# Shaping a minibinder against a HIT domain-containing protein

An isoleucine, set in a loop beside an aspartate, gave this site on a HIT domain-containing protein its character: a greasy side chain next to a negative charge. A 76-residue minibinder was modelled against that surface, with replacements chosen by a script. All structures and outcomes here were computer predictions, and none was measured.

Target sequence: MKDCVFCKIVTGKIPSYKVYEDNDFMGFLDIAPLNPGNVLLIPKTHYHWVYDAPNMGKYFEVARKIGIAAQKAVGAHSINFLTLGYEVPHAHIRIIPRFDNDGHTDGIRLSAVKKIAPDEMKKIAEHILKNIKSQMSKVKST

Starting binder: GMRDGETLAEYLARQADRYPPRLRRAVRAYLANRTPESLERLRAAYEREGPFLDRVELYYVPYFLREAEEELERRR

Predicted structure:
């Protein structure tokens, strides 16, 4: 916990482009994005692996919600979900929008980081937030 | 990464030799003369060299820059 970079993002000690927060989870843009709109979704409590986190159903439902919002925000043709966790030992789902010729081909290349200007990152985060709010409004109609 | 109780200046001093040359020079320039100008050059160096840092180090960069800004404000 003390030496965990993601724990410091949760507490606000490290600034981030936040796109989602509830009592259990926080979503923010990866500043080493593999494509535009790449979000990291993490539990706010420190768990080493994704499968250690409680409420796995809710975790992936939130990931789905964010993924759909990110796809719309950046115009991606699809999204991928990836959990590895060897670089930062704090559970995270990578939500990765996909585009033709994006350098990832049949798999995700973790070294294929894209340069995105800070003001574009801010705009993307604002779009994702807006799209998430729209989804949550529709769910209440049932 | 940066240790509990370690200042940013202490961390950067011991880390600089591991950084790419342009970032290393910007870190050392900032440590030698902490001004808004040297901080902006350090920020630009992190933006330029960020893809060459390991991922944990890169995630700390926003914290480093915020700490440096706050330190400059305290020196006023």
């Amino acid at each position: 916990m003390k030496d965990c970079v993601f724990c410091k993002i949760v507490t606000g000690k490290i600034p981030s482009y936040k796109v989602y927060e509830d009592n259990d989870f926080m979503g923010f843009l990866d500043i080493a994005p593999l494509n535009p709109g790449n979000v990291l979704l993490i539990p706010k409590t420190h768990y080493h692996w994704v499968y250690d986190a409680p409420n796995m159903g809710k975790y992936f439902e939130v990931a789905r919600k964010i993924g759909i919002a990110a796809q719309k925000a950046v115009g991606a043709h699809s999204i991928n979900f990836l959990t590895l966790g060897y670089e930062v030992p704090h559970a995270h789902i990578r939500i990765i929008p996909r585009f033709d010729n994006d350098g990832h081909t049949d798999g995700i290349r973790l070294s294929a980081v894209k340069k995105i200007a800070p003001d574009e990152m801010k705009k993307i985060a604002e779009h994702i937030l807006k799209n998430i709010k729209s989804q949550m409004s529709k769910v209440k109609s049932t | 990464g940066m240790r509990d109780g370690e200042t940013l200046a202490e961390y950067l001093a011991r880390q600089a030799d591991r950084y790419p040359p342009r970032l290393r020079r910007a870190v050392r320039a900032y440590l030698a003369n902490r001004t808004p100008e040297s901080l902006e050059r350090l920020r630009a160096a992190y933006e330029r060299e960020g893809p060459f840092l390991d991922r944990v180090e890169l995630y700390y960069v926003p914290y480093f820059l915020r700490e440096a800004e706050e330190e400059l404000e305290r020196r006023r």

The starting binder engaged the target through its fourth helix. Binder Leu58, Tyr59 and Pro62 gathered around the isoleucine, target Ile31, while Tyr59 hydrogen-bonded to target Asp30. Each round was built on the running best and compared with it.

## Round 1: V56I+R66L

Binder Val56 grazed target Val5, Glu87 and Val88. Binder Arg66 lay against target Pro15 and hydrogen-bonded to the backbone of Gly12 and Lys13.

The modelled interface deteriorated, and the starting design stayed. The variant could not be placed reliably. Leucine cannot make arginine's side-chain hydrogen bonds, but the effects of the two replacements could not be separated.

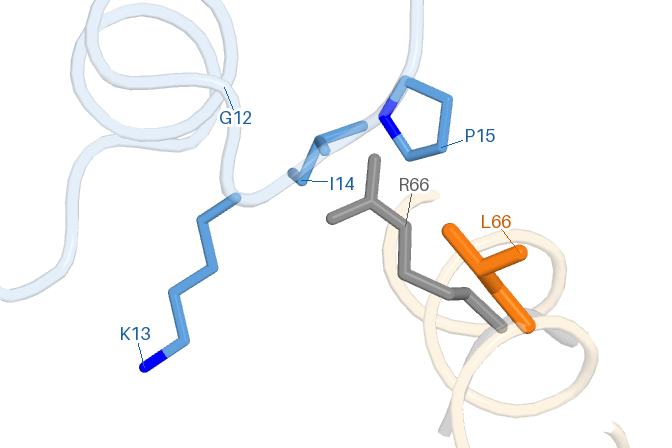
R66L overlaid on the earlier pose near target Gly12, Lys13, Ile14 and Pro15, with the old side chain gray, the new one orange and target residues blue. Throughout, dashed lines are the polar contacts of just the one model drawn; the text counts only contacts that most of the models share.

## Round 2: R55M

Binder Arg55 formed a salt bridge with target Glu87 and hydrogen-bonded to the backbone of Leu110, although it also sat near the like charge of target Arg94.

The predicted effect was strongly negative, with no dependable binding geometry. Methionine is long but uncharged, so the polar contacts it gave up probably outweighed any relief from repulsion.

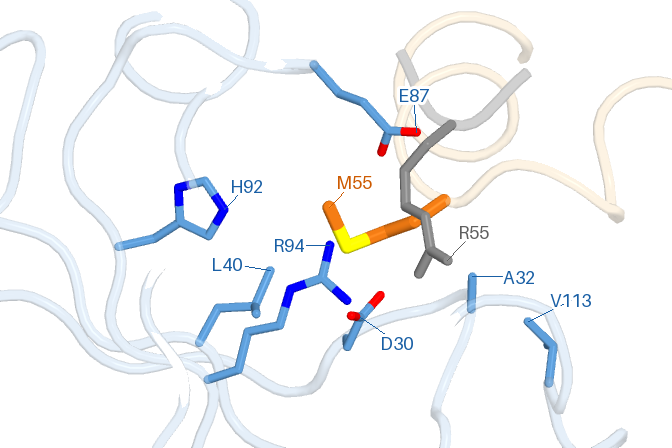
R55M with target Asp30, Glu87 and Arg94.

## Round 3: M2E+E47K

Binder Met2, in the opening loop, had no consistent target contact. Binder Glu47, on the third helix, brushed target Lys115 and Pro118.

This pair was expected to hurt badly, and its placement was uncertain. A lysine near target Lys115 might have been repelled, but such faint original contacts explained little.

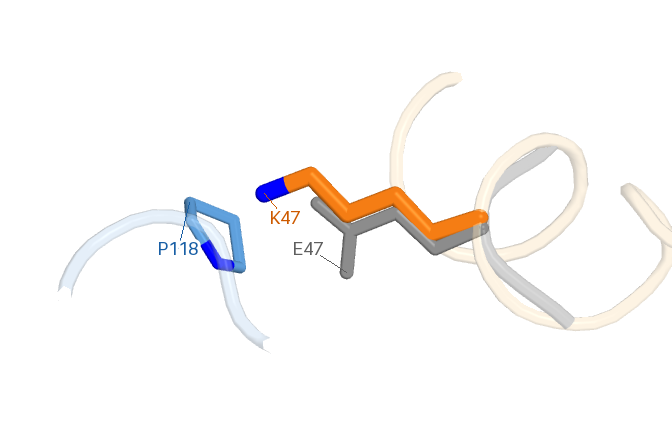
E47K overlaid on the earlier pose beside target Pro118.

## Round 4: V56G+R66M

Binder Val56 only skimmed target Val5, Glu87 and Val88, while binder Arg66 held the backbone of target Gly12 and Lys13 and touched Pro15.

The modelled interface improved, making this the running best. The binder shifted: Met66 settled along target Pro15, Ser16 and Tyr17, and Gly56 just reached Glu87. Binder Met2 met target Lys8 and Ile14, hydrogen-bonding to Lys8 through its own backbone. Binder Tyr60 lost target Lys8, and binder Leu58 lost Ala32. Flexible, nonpolar methionine plausibly suited the proline and tyrosine rings, though neither replacement could be credited alone.

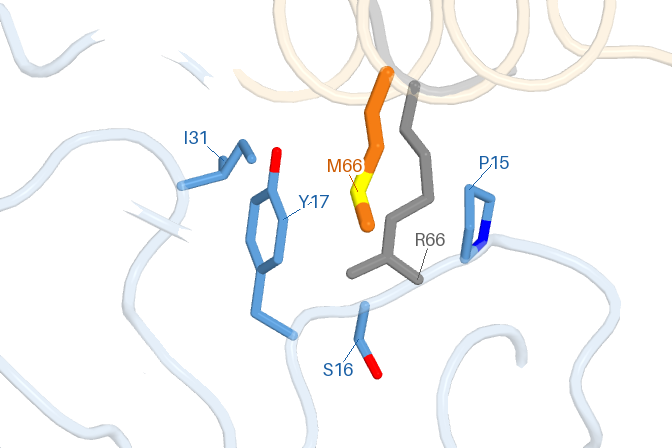
R66M with target Pro15, Ser16, Tyr17 and Ile31, the old binder overlaid on the new pose.

## Round 5: Y63N

In the shifted pose, binder Tyr63 rested among target Val5, Ile9, Ile14 and Ile31.

The replacement was predicted to be severely damaging, and no trustworthy arrangement emerged. Short, polar asparagine was probably a poor cover for this hydrophobic patch.

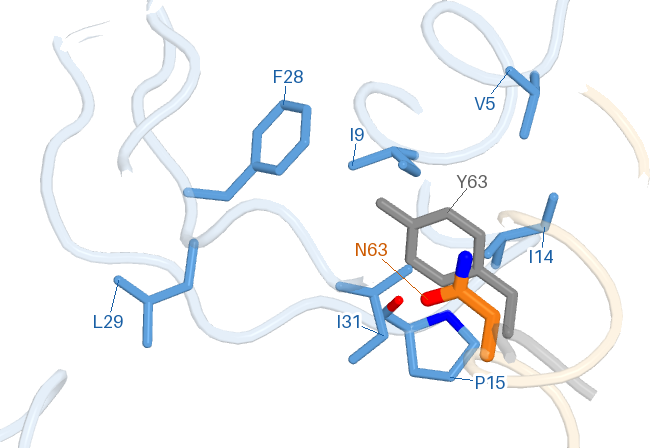
Y63N among target Val5, Ile9, Ile14 and Ile31.

## Round 6: D4Y+Y59N

Binder Asp4 made a salt bridge with target Lys8. Binder Tyr59 leaned on target Phe6 and Ile31 and hydrogen-bonded to Asp30.

Here the modelled interface deteriorated sharply, leaving the binder's position unresolved. Asparagine could hardly match tyrosine's nonpolar surface or its reach toward Asp30, but the salt bridge was removed too, so the cause remained ambiguous.

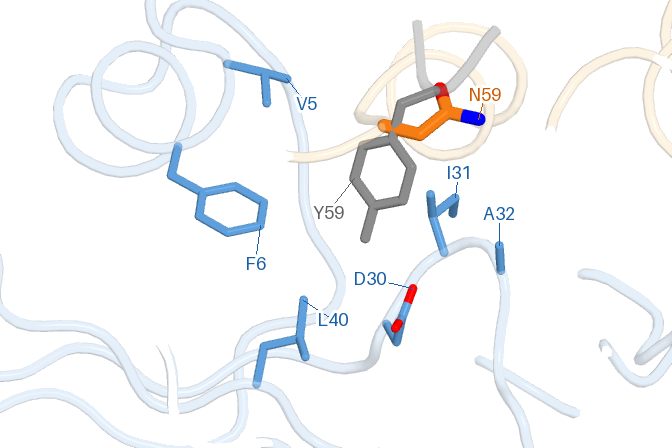
Y59N overlaid on the earlier pose near target Phe6, Asp30 and Ile31.

## Round 7: Y63F

Binder Tyr63, nestled against target Val5, Ile9, Ile14 and Ile31, had its hydroxyl removed.

The predicted effect was heavily negative, and the complex could not be modelled with confidence. The contacts did not explain this, since the ring remained and the hydroxyl had shown no hydrogen bond to the target.

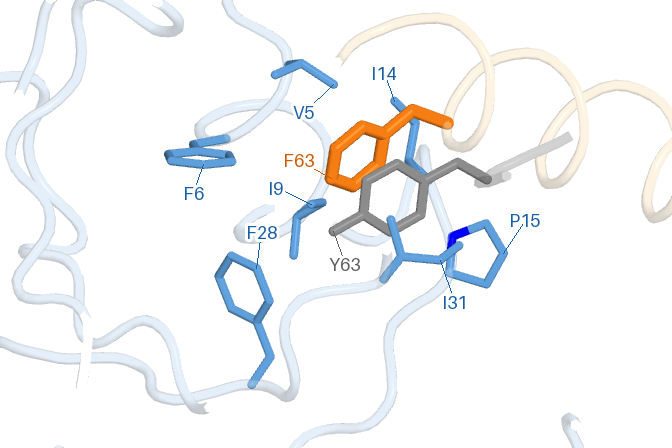
Y63F with target Val5, Ile9, Ile14 and Ile31.

## Round 8: P62G

Binder Pro62, within the fourth helix, pressed against target Ile31.

The replacement was expected to help greatly and joined the running best. Gly62 scarcely touched Ile31, but binder Asp54 reached target Glu87. Binder Arg55 gained a salt bridge with target Asp30 and a hydrogen bond from its own backbone to Glu87. Proline lacks the amide hydrogen used in helical bonding, so removing it, along with its bulk, may have let the helix seat better.

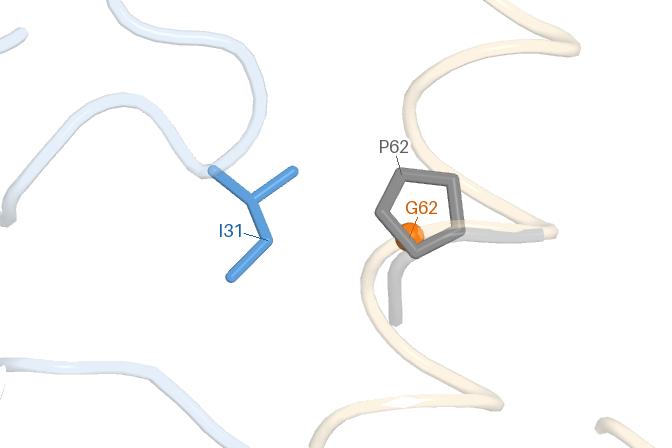
P62G beside target Ile31.

## Round 9: G56I

Binder Gly56 made only glancing contact with target Glu87 and Val88.

Isoleucine was predicted to be advantageous and was carried forward. It touched the same residues just as lightly. Binder Arg55 exchanged its salt bridge to target Asp30 for one to Glu87 and lost a hydrogen bond to the Ala32 backbone, while binder Asp54 left Glu87. The benefit may have been indirect, perhaps a steadier helix once Pro62 was gone. Ile56 had also appeared in round 1, but in a different setting.

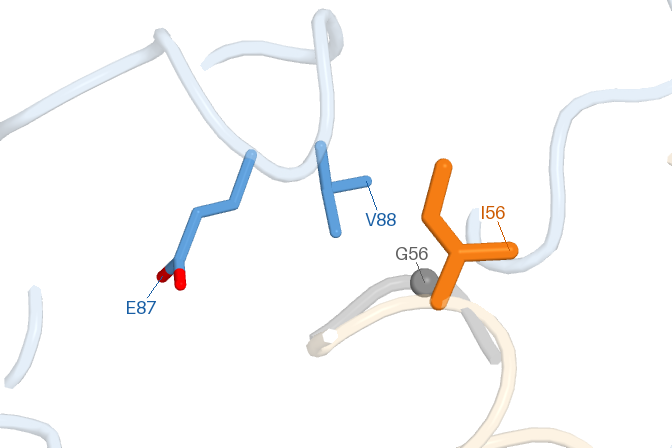
G56I near target Glu87 and Val88.

## Round 10: Y46F+Y63F

Binder Tyr46 lightly met target Ile31 and Ala32. Binder Tyr63 now spanned target Ile9, Ile14, Pro15, Ser16 and Ile31.

Removing both hydroxyls was expected to hurt considerably. Phe46 had no lasting contact, and Phe63 lost Pro15. The salt bridge from binder Asp4 to target Lys8 disappeared, as did a hydrogen bond from binder Tyr60 to the target Asp3 backbone. Binder Glu73 also approached the like charge of target Asp119. Round 7 made Y63F the likelier cause, without clearing Y46F.

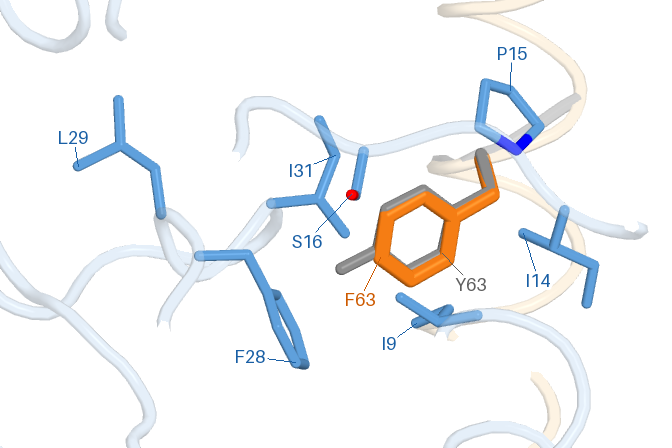
Y63F with target Ile9, Ile14, Pro15, Ser16 and Ile31.

## Round 11: R3W+E47W

Binder Arg3 grazed target Lys8, and binder Glu47 lay against target Lys115.

The pair was predicted to be tolerated, with essentially no change, and was not adopted. Trp3 found no stable partner, Trp47 covered target Lys115 and Ala117, and binder Glu69 reached target Pro118. Binder Asp4 lost its salt bridge and Tyr60 its hydrogen bond. Either gains offset losses, or these peripheral contacts mattered little.

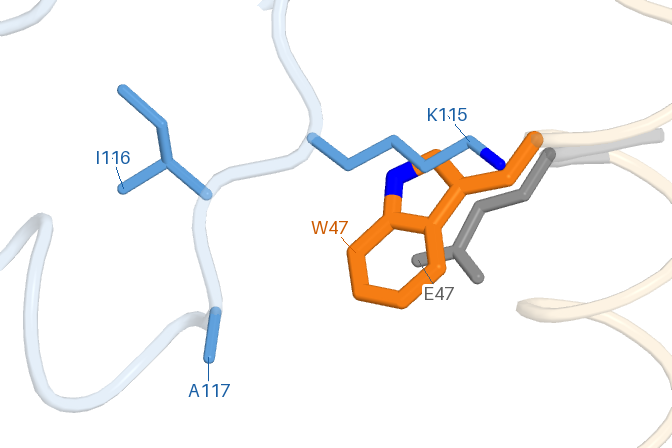
E47W beside target Lys115, Ile116 and Ala117.

## Round 12: D4V+M66F

Binder Asp4 paired with target Lys8, while binder Met66 stretched across target Pro15, Ser16, Tyr17 and Ile31.

The predicted effect was negative. Val4 made no regular contact, Phe66 kept methionine's partners, and binder Met2 lost target Ile14. The rigid ring may have fitted less well. The missing salt bridge was another candidate, although round 11 had lost it without net harm.

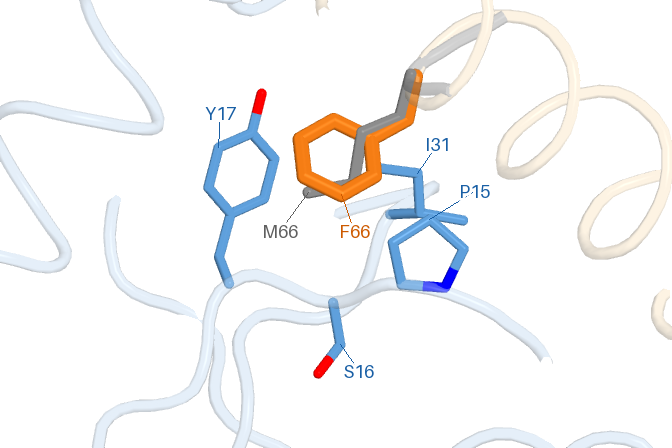
M66F against target Pro15, Ser16, Tyr17 and Ile31.

## Round 13: Y60H

Binder Tyr60 covered target Val5 and Ile14 and hydrogen-bonded to the backbone of target Asp3.

With histidine, the modelled interface deteriorated. His60 retained only Val5. Binder Tyr59 gained target Leu40, and binder Tyr63 traded target Pro15 for Phe28 and a hydrogen bond to the Leu29 backbone. The smaller, more polar ring apparently covered too little, and its neighbours' adjustments did not compensate.

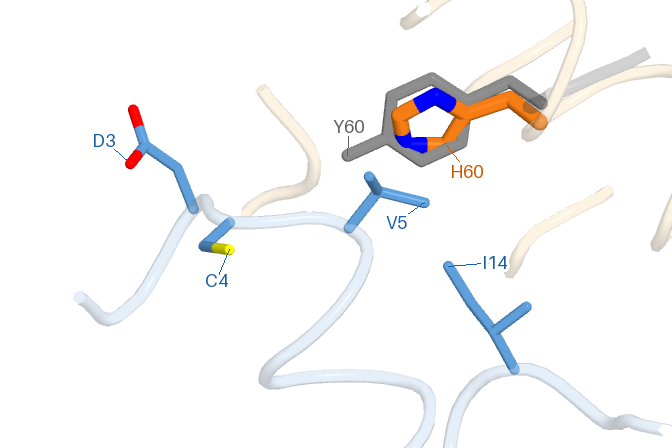
Y60H near target Asp3, Val5 and Ile14.

## Round 14: Y60R

The same binder tyrosine, linking the target Asp3 backbone with Val5 and Ile14, became arginine.

This was predicted to be highly damaging. Arg60 merely brushed Asp3 and Val5. Binder Met2 lost target Ile14 and its hydrogen bond to Lys8, and binder Asp4 lost its salt bridge. Binder Arg55 gained bonds to target Asp30 and Ala32, and binder Ile56 closed on Val88. Like histidine, arginine seemed unable to replace a broad ring over hydrophobic side chains.

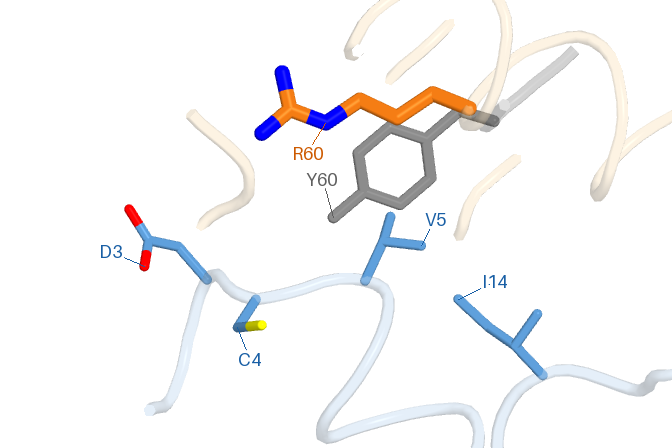
Y60R near target Asp3, Val5 and Ile14.

## Round 15: G1S

Binder Gly1, at the chain's tip, made faint contact with target Asp3.

The predicted effect was about neutral, so the running best stood. Ser1 sat more firmly against Asp3, while binder Asp4 lost its salt bridge and Tyr60 its hydrogen bond. As in round 11, those polar links appeared dispensable.

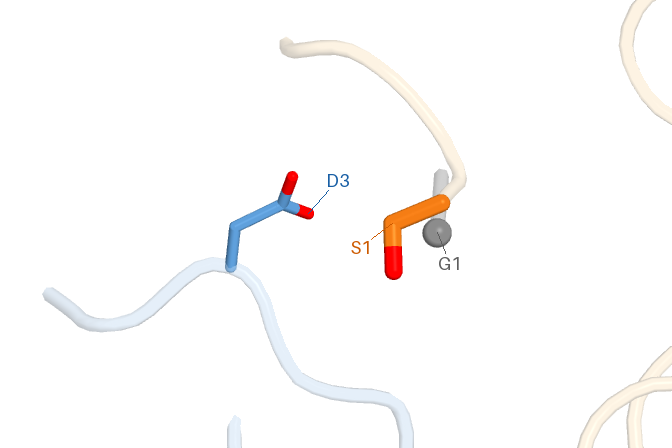
G1S beside target Asp3.

## Round 16: Y63L

Binder Tyr63 lay across target Ile9, Ile14, Pro15, Ser16 and Ile31.

Leucine was expected to hurt. It kept the isoleucines but lost Pro15 and Ser16, while binder Glu67 picked up Pro15. Shorter reach was a plausible cause, though size could not be the whole explanation, because the larger phenylalanine had also fared poorly.

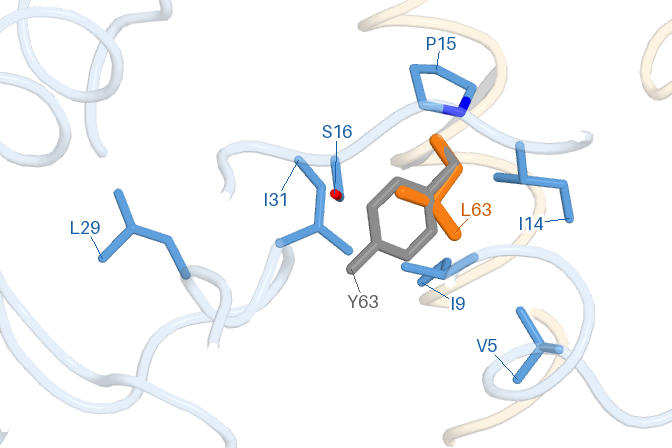
Y63L with target Ile9, Ile14, Pro15, Ser16 and Ile31.

## Round 17: G1R+Y46N

Binder Gly1 skimmed target Asp3, and binder Tyr46 skimmed target Ile31 and Ala32.

Together these replacements were predicted to be damaging. Arg1 lay against Asp3 without forming a salt bridge, and Asn46 had no persistent contact. Binder Asp4 lost its bridge to target Lys8, and binder Tyr63 lost Ser16. Tyr46 might have supported the binder's fold, but its role was never isolated.

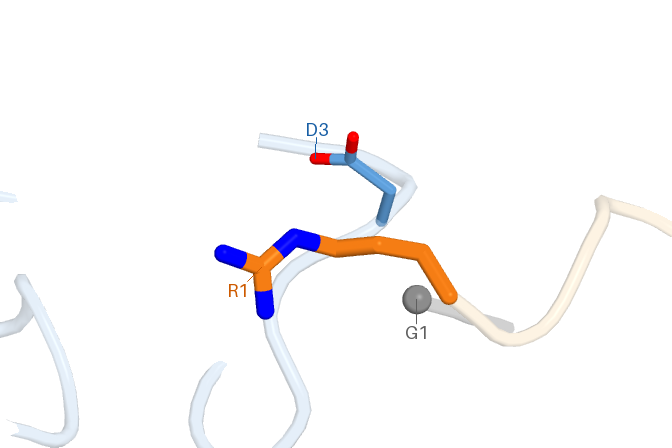
G1R beside target Asp3.

## Round 18: M2W

Binder Met2 rested along target Lys8, Lys13 and Ile14, with its backbone hydrogen-bonded to Lys8.

The modelled interface deteriorated. Trp2 kept Lys8 and Ile14 but lost Lys13, and its backbone bond moved to target Asp3. Binder Leu8 lost target Ile14, and the polar links of binder Asp4 and Tyr60 vanished, although binder Glu67 gained target Pro15. The bulky indole probably disturbed the seating of the opening loop.

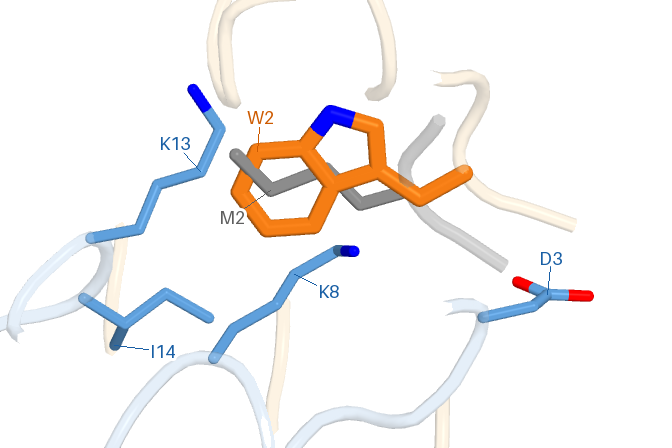
M2W with target Asp3, Lys8, Lys13 and Ile14.

## The overall best

The design from round 9 finished best, carrying V56I+P62G+R66M. Its interface was modelled with confidence, and its predicted binding was far better than that of the start.

Final binder: GMRDGETLAEYLARQADRYPPRLRRAVRAYLANRTPESLERLRAAYEREGPFLDRIELYYVGYFLMEAEEELERRR

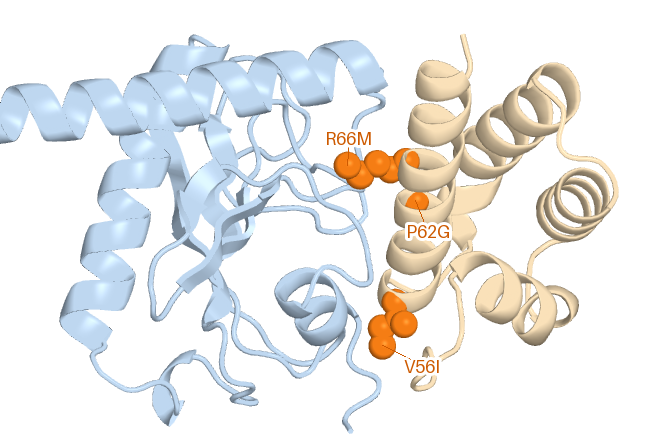
The whole final complex, with the target pale blue, the binder pale orange and side chains differing from the start as orange spheres.

## What this target wanted from a binder

The predictions favored tyrosines over the target's hydrophobic patch: binder Tyr63 across Ile9, Ile14 and Ile31, Tyr60 over Val5 and Ile14, and Tyr59 against Phe6 and Ile31 with a hydrogen bond to Asp30. Every replacement tried at 60 and 63 was expected to hurt, even phenylalanine at 63. The case for Tyr59 rested on its contacts and one paired replacement.

Around that core, the models preferred binder Arg55 beside target Glu87, glycine over proline at 62, and isoleucine over glycine at 56. Flexible methionine was favored at binder position 2, near target Lys8 and Ile14, and, on paired evidence only, at 66 along target Pro15 to Tyr17. Small gains in contact at the rim brought no predicted benefit. The predictions argued most clearly against removing the charge at 55, keeping proline at 62, and putting smaller polar or charged side chains in place of the central tyrosines.